Target, a bacterial ParB/Sulfiredoxin domain-containing protein: MLMSNPELPRLYTPGVVVRRSRLGVVNPETPISVYKDAAGNHALADGNHRSYKAWVLGIAGPERVVIGTIQKDVSQDPDFRPISDLRVIED

Starting minibinder: PELPLFEEDEADDDDGDEEVDAEAEAARRSAFEILMGANVDIESSVSPSTLLRLIRRIYRKLIRRSGLNPAKIKEFYSRHLSKVEELAAA

At the site, the binder's first helix lies across target Pro14, Tyr35 and Phe80, and its short strand pairs with target Val66 to Thr69. Its second helix faces target Asp46, while an acidic loop reaches target His49 and Arg50.

All structures and outcomes here are computed, so experiments might tell a different story. Each design makes substitutions in the binder, starting from the template, the best design so far.

Q: With aspartate 14 to glutamate, glycine 16 to histidine, asparagine 39 to leucine and histidine 80 to tyrosine, does predicted binding improve?

A: No, it declines sharply, and no reliable pose emerges. Binder Asp14 hydrogen-bonds to the backbone of target Gly47 to His49 and pairs with Arg50. A longer acid may fit poorly, though any of the four could be responsible.

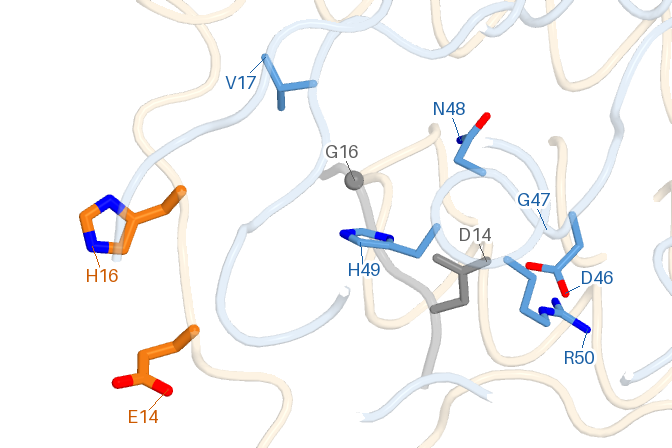
Aspartate 14 to glutamate and glycine 16 to histidine, overlaid on the template's pose near target His49 and Arg50, with old side chains gray, new ones orange and target residues blue. Throughout, dashed lines are the polar contacts of just the one model drawn; the text counts only contacts that most of the models share.

Q: Could alanine 24 to leucine, alanine 38 to leucine, aspartate 41 to asparagine and isoleucine 55 to asparagine tighten the modelled hold?

A: No, it is much looser. Binder Leu38 trades target Tyr35 for Ile70 and Phe80, and polar Asn55 largely gives up target Ile67. The pose shifts, and binder Ala31 and Leu35 leave target Phe80, suggesting disrupted hydrophobic packing.

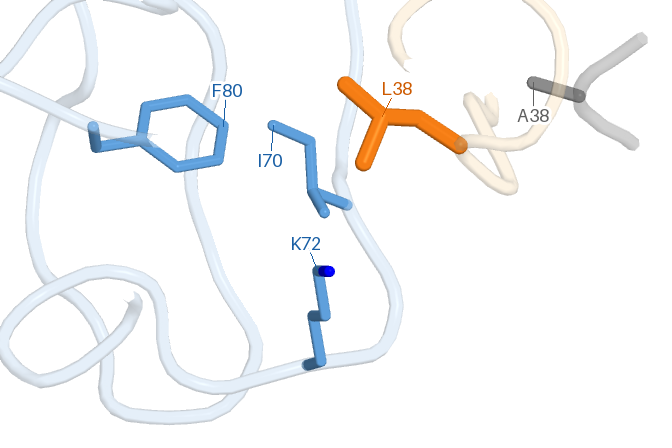
Alanine 38 to leucine near target Ile70 and Phe80, with the template overlaid on the new pose.

Q: Are alanine 27 to arginine, valine 40 to serine, leucine 54 to tyrosine and lysine 61 to threonine predicted to harm binding?

A: Yes, badly. Binder Arg27 pairs with target Asp79, and Tyr54 leaves target Val65 for Pro31. But binder Thr61 loses lysine's bonds to target Ala45 and Asp46, which may outweigh any gain.

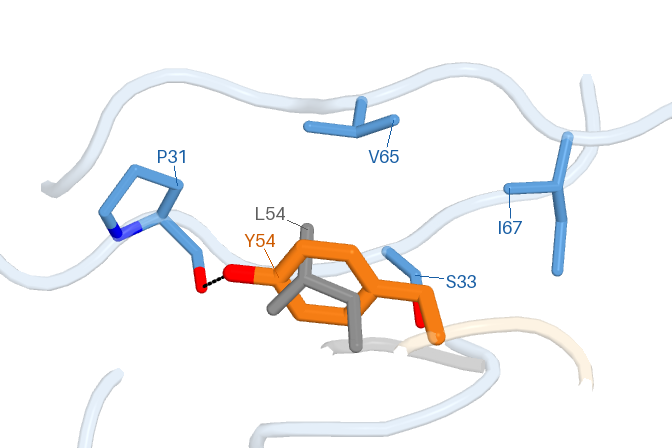
Leucine 54 to tyrosine near target Pro31 and Val65.

Q: How does computed binding shift with aspartate 12 to glycine, aspartate 15 to glutamine, phenylalanine 32 to methionine and arginine 57 to lysine?

A: Steeply downward. The pose moves, binder Lys57 lacks arginine's salt bridge to target Asp46, and binder Asp14 loses part of its grip on target Asn48 and His49. The two removed acids make little contact, so any role is probably indirect.

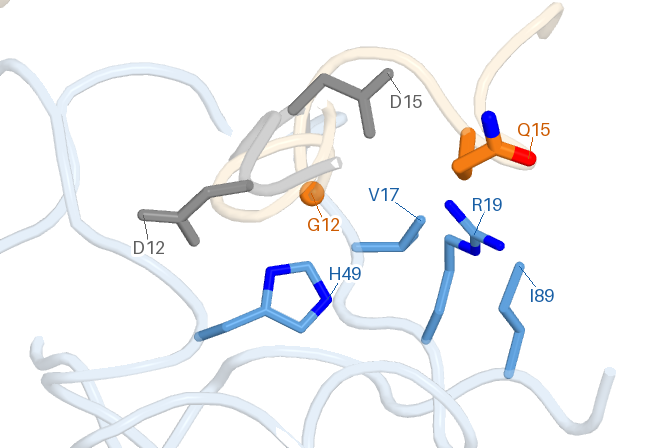
Aspartate 15 to glutamine and aspartate 12 to glycine near target Arg19 and His49, with the template overlaid on the new pose.

Q: With glutamate 19 to valine, phenylalanine 32 to methionine, aspartate 41 to methionine and arginine 57 to lysine, is predicted binding better or worse?

A: About the same. Binder Val19 loses target Val17, while Met41 extends the backbone pairing to target Gly68. Binder Met32 and Lys57 now preserve the template's contacts, which points to the loop substitutions as the previous design's problem.

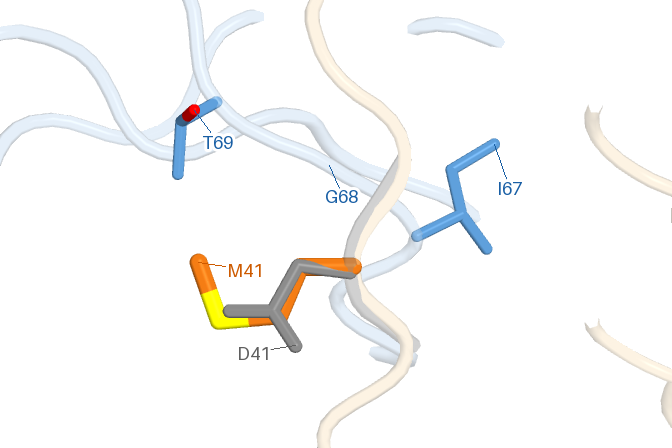
Aspartate 41 to methionine beside target Ile67 to Thr69.

Q: Do alanine 24 to proline, aspartate 41 to glutamate, arginine 57 to glutamate and lysine 61 to glutamate improve or spoil modelled binding?

A: They spoil it severely, leaving no dependable pose. Two positive partners of target Asp46 become negative and probably repel it. Proline may also distort the first helix.

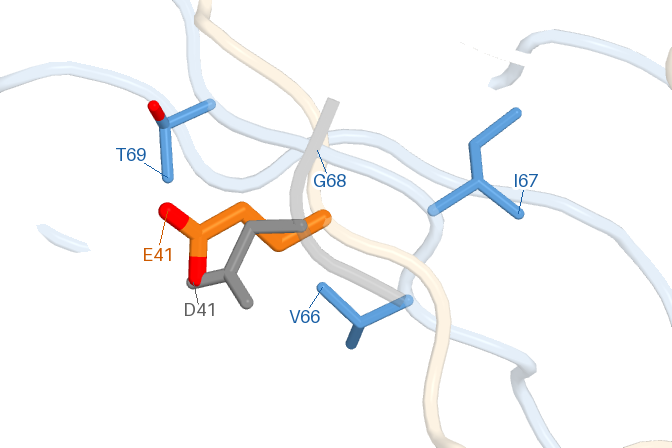
Aspartate 41 to glutamate beside target Val66 to Thr69, overlaid on the template's pose.

Q: Does predicted binding improve with alanine 24 to valine, arginine 28 to tyrosine, arginine 57 to histidine and phenylalanine 76 to tryptophan?

A: No, it is on a par. Binder Val24 and Tyr28 rest against target Pro14, and Trp76 hydrogen-bonds to target Tyr35. Perhaps offsetting this, binder His57 swaps the salt bridge with target Asp46 for a hydrogen bond.

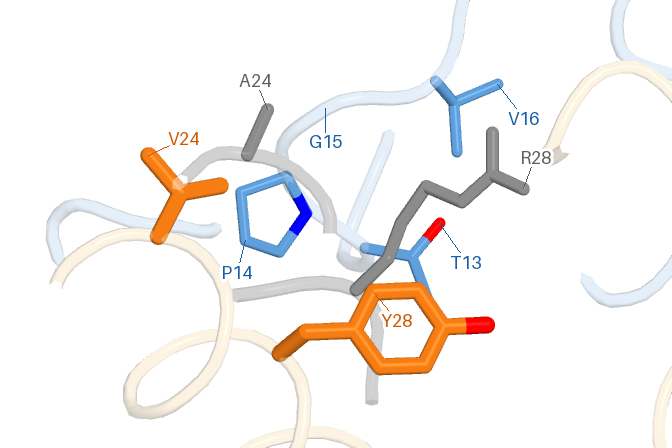
Arginine 28 to tyrosine and alanine 24 to valine near target Thr13 and Pro14.

Q: Could aspartate 13 to alanine, alanine 27 to phenylalanine, isoleucine 58 to arginine and phenylalanine 76 to aspartate tighten the expected hold?

A: No, it is far looser, with no trustworthy pose. Binder Ile58 sits against target Ala45 and Asp46, where a long, charged arginine may not fit, but the cause is not isolated.

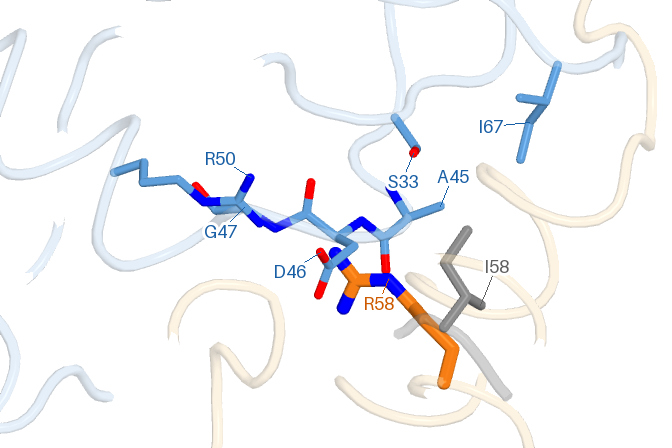
Isoleucine 58 to arginine near target Ala45 and Asp46, overlaid on the template's pose.

Q: Are alanine 11 to proline, serine 30 to arginine, leucine 35 to methionine and isoleucine 58 to valine predicted to be harmful?

A: No, they look beneficial, and this design becomes the template. Binder Arg30 turns a hydrogen bond with target Asp79 into a salt bridge. Flexible Met35 keeps target Tyr35 and Phe80 and adds Pro14, Ala43 and Leu44, plausibly filling that pocket better. Binder Val58 retains target Ala45, and Asp13 now engages target His49. No single substitution can claim the gain.

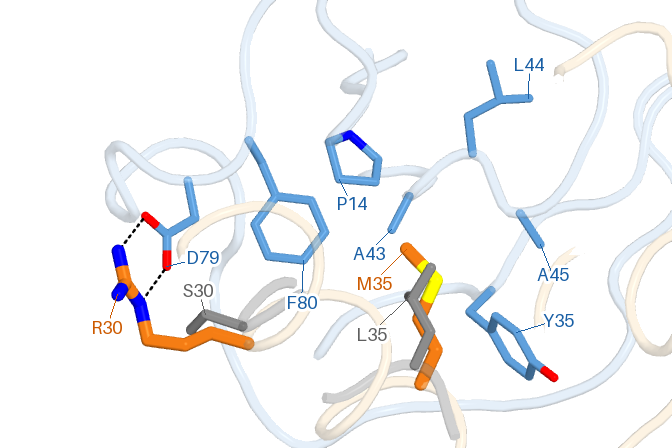
Leucine 35 to methionine and serine 30 to arginine near target Tyr35, Asp79 and Phe80.

Q: How does modelled binding shift with glutamate 18 to histidine, phenylalanine 32 to methionine, methionine 35 to glutamate and aspartate 41 to threonine?

A: Downward. Binder Glu35 keeps only target Tyr35, and a charge probably suits that hydrophobic pocket poorly. Binder His18 also loses a salt bridge to target Arg19, and Met32 leaves target Pro14.

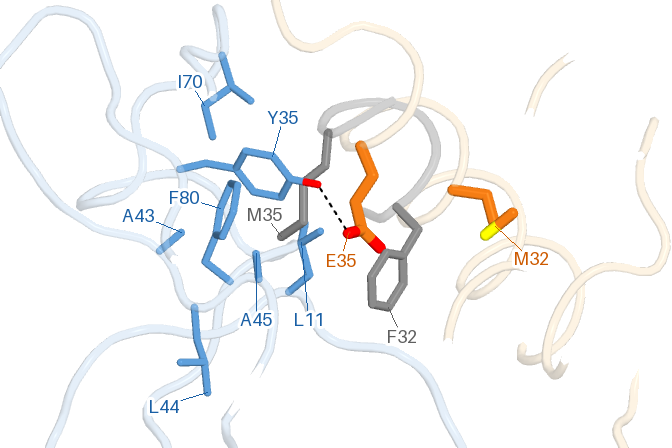
Methionine 35 to glutamate and phenylalanine 32 to methionine near target Tyr35 and Phe80.

Q: Is predicted binding better or worse with alanine 24 to asparagine, methionine 35 to phenylalanine, isoleucine 42 to leucine and leucine 54 to methionine?

A: Neither, really. Binder Phe35 fills much the same pocket as methionine, so an aromatic ring seems acceptable. Binder Met54 adds target Pro31 to Ser33, while Asp13 loses contacts with target His49.

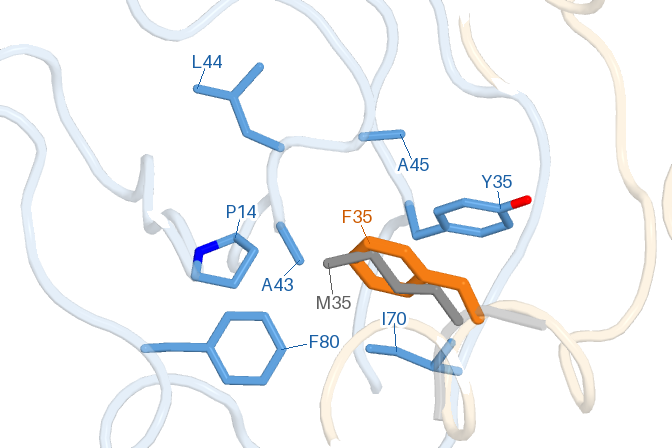
Methionine 35 to phenylalanine among target Tyr35, Leu44 and Phe80.

Q: Do valine 20 to isoleucine, arginine 30 to alanine, leucine 54 to alanine and phenylalanine 76 to glutamine improve or spoil computed binding?

A: They seem to do neither. Binder Ala54 still touches target Val65, and Ala30 touches target Asp79 without a salt bridge. Apparently neither larger side chain is essential.

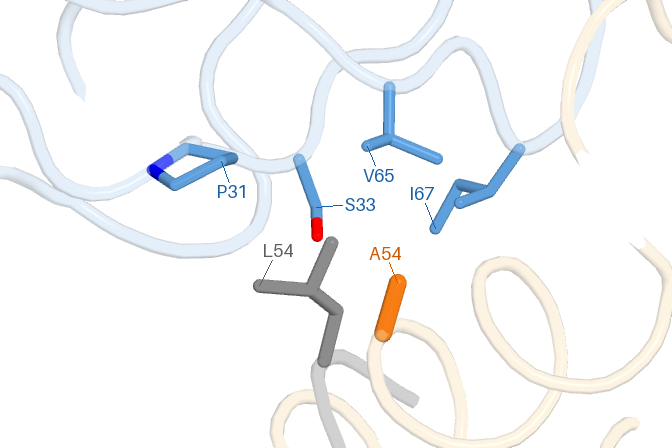
Leucine 54 to alanine near target Val65.

Q: With aspartate 13 to serine, asparagine 39 to glutamate, leucine 54 to glutamate and arginine 57 to asparagine, does predicted binding improve?

A: No, it declines greatly. Binder Ser13 abandons target His49 and Arg50. Binder Glu54 picks up that arginine but sits near target Asp46, whose salt bridge to position 57 is gone. Lost anchoring and repulsion may both contribute.

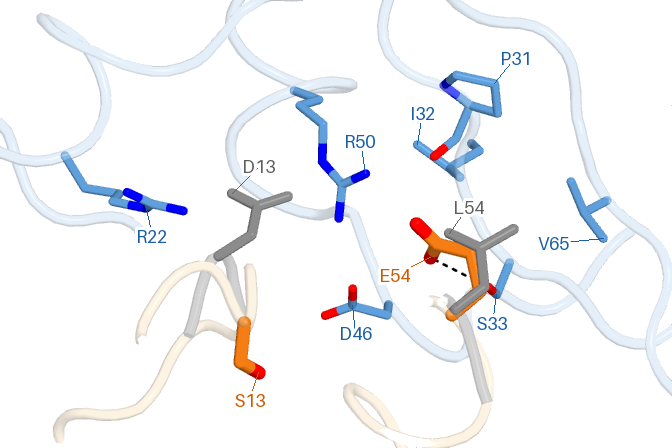
Aspartate 13 to serine and leucine 54 to glutamate near target Asp46 and Arg50.

Q: Could aspartate 12 to tryptophan, glutamate 18 to aspartate, methionine 35 to proline and alanine 38 to glutamine tighten the modelled hold?

A: No, it loosens greatly. Binder Pro35 retains only target Tyr35 from the old pocket and may distort its helix. The pose shifts, with binder Gln38 leaving target Tyr35 for Ile70 and Gln71.

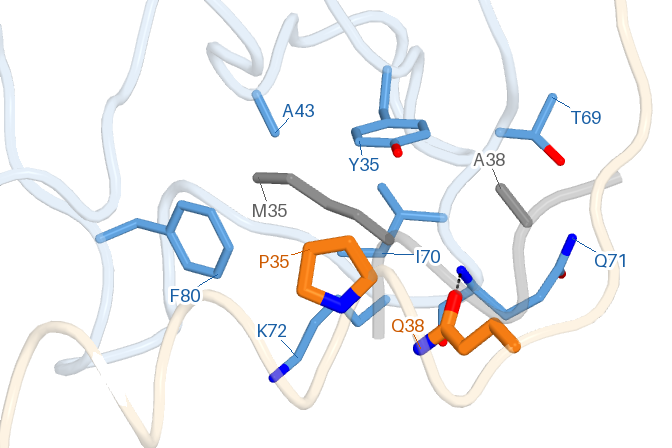
Methionine 35 to proline and alanine 38 to glutamine near target Tyr35 and Ile70, with the template overlaid on the new pose.

Q: Are phenylalanine 32 to leucine, serine 44 to lysine, leucine 51 to tryptophan and leucine 54 to valine predicted to do harm?

A: Yes. Binder Trp51 gains target Val66 and Ile67, but Lys44 and Val54 both lose target Val65. Uncovering that valine may be the cost.

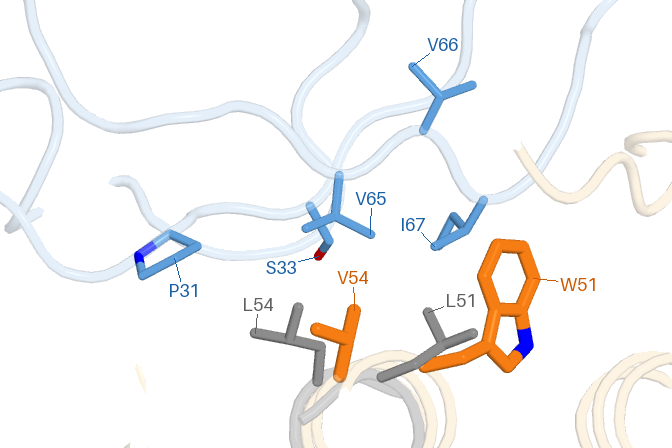
Leucine 54 to valine and leucine 51 to tryptophan near target Val65 to Ile67.

Q: How does expected binding shift with valine 20 to alanine, alanine 27 to phenylalanine, serine 44 to aspartate and leucine 51 to valine?

A: Far downward. Binder Phe27 turns from target Asp79 to Pro14, and Asp44 loses target Val65. Every design that enlarges position 27 or charges position 44 fares poorly, hinting that small residues suit both.

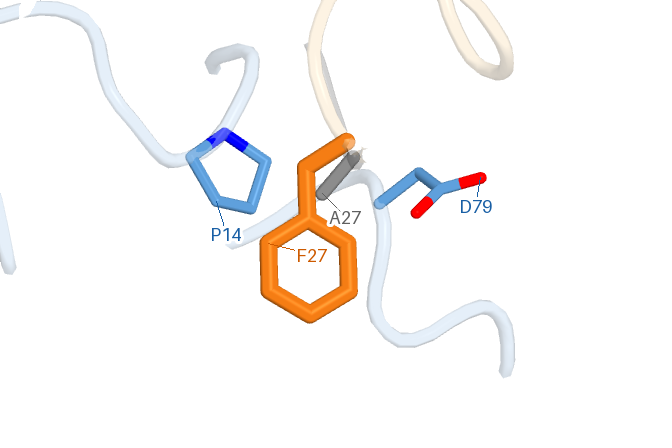
Alanine 27 to phenylalanine near target Pro14 and Asp79.

Q: Is predicted binding better or worse with glutamate 18 to asparagine, phenylalanine 32 to tyrosine, arginine 53 to leucine and arginine 57 to histidine?

A: About equal. Binder Tyr32 keeps target Pro14. Binder Asn18 and His57 give up salt bridges to target Arg19 and Asp46, so both bridges appear dispensable.

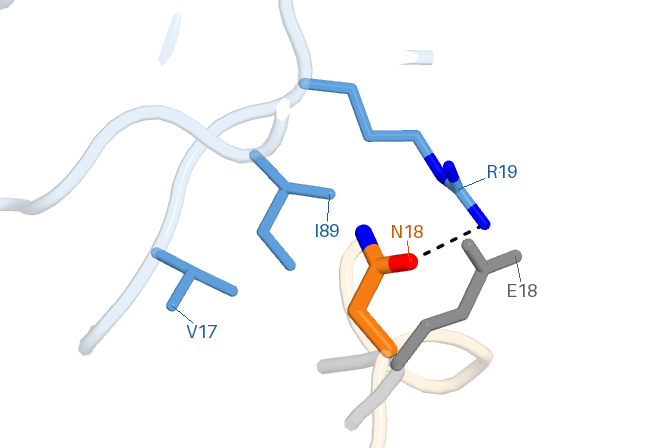
Glutamate 18 to asparagine near target Arg19 and Ile89.

Q: Do glutamate 23 to glycine, alanine 24 to glutamate, isoleucine 34 to arginine and phenylalanine 76 to tryptophan improve or spoil modelled binding?

A: They improve it, giving a new template. Binder Arg34 exchanges packing on target Ile70 and Lys72 for salt bridges to Asp77 and Asp79, despite the lysine's nearby positive charge. Binder Glu24 pairs with target Arg87, and Trp76 hydrogen-bonds to target Tyr35. That tryptophan also appears in an earlier neutral design, so the new charge pairs are the likelier explanation, though unproven.

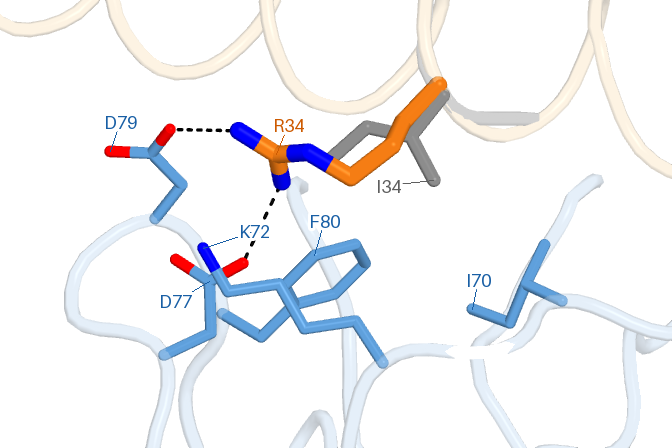
Isoleucine 34 to arginine near target Lys72, Asp77 and Asp79.

This last design is the best overall, with a confidently modelled interface and predicted binding far better than the start. It carries Pro11, Gly23, Glu24, Arg30, Arg34, Met35, Val58 and Trp76.

Final sequence: PELPLFEEDEPDDDDGDEEVDAGEEAARRRAFERMMGANVDIESSVSPSTLLRLIRRVYRKLIRRSGLNPAKIKEWYSRHLSKVEELAAA

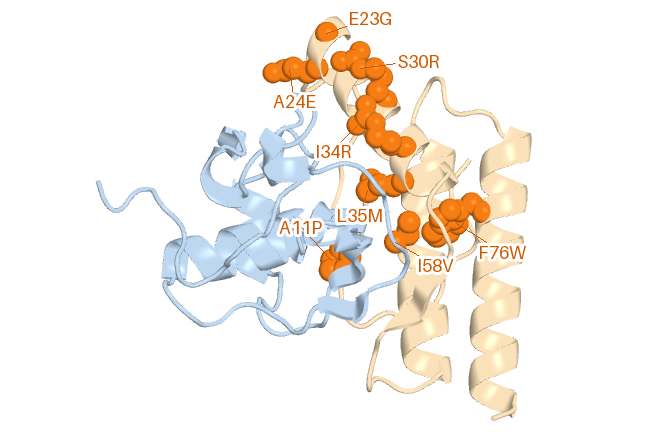
The final complex, with the target pale blue, the binder pale orange and side chains that differ from the start as orange spheres.

So what does this target want? The predictions favor hydrophobic binder residues over target Pro14, Tyr35 and Phe80: methionine or phenylalanine at 35, supported by an aromatic at 32 and alanines at 27, 31 and 38. They favor continued backbone pairing with target Val66 to Thr69, and nonpolar cover for target Val65, Ile67 and Ala45 from binder positions 54, 55 and 58.

Around this core they favor matched charges: the binder's aspartate-rich loop toward target His49 and Arg50, Lys61 toward target Asp46, Arg34 and optionally Arg30 toward target Asp77 and Asp79, and Glu24 toward target Arg87. Although substitutions are never tested singly, the pattern argues against acids at binder 54, 57 or 61, glutamate or proline at 35, bulk at 27 or 38, charge at 44, and stripping aspartates from positions 12 to 15.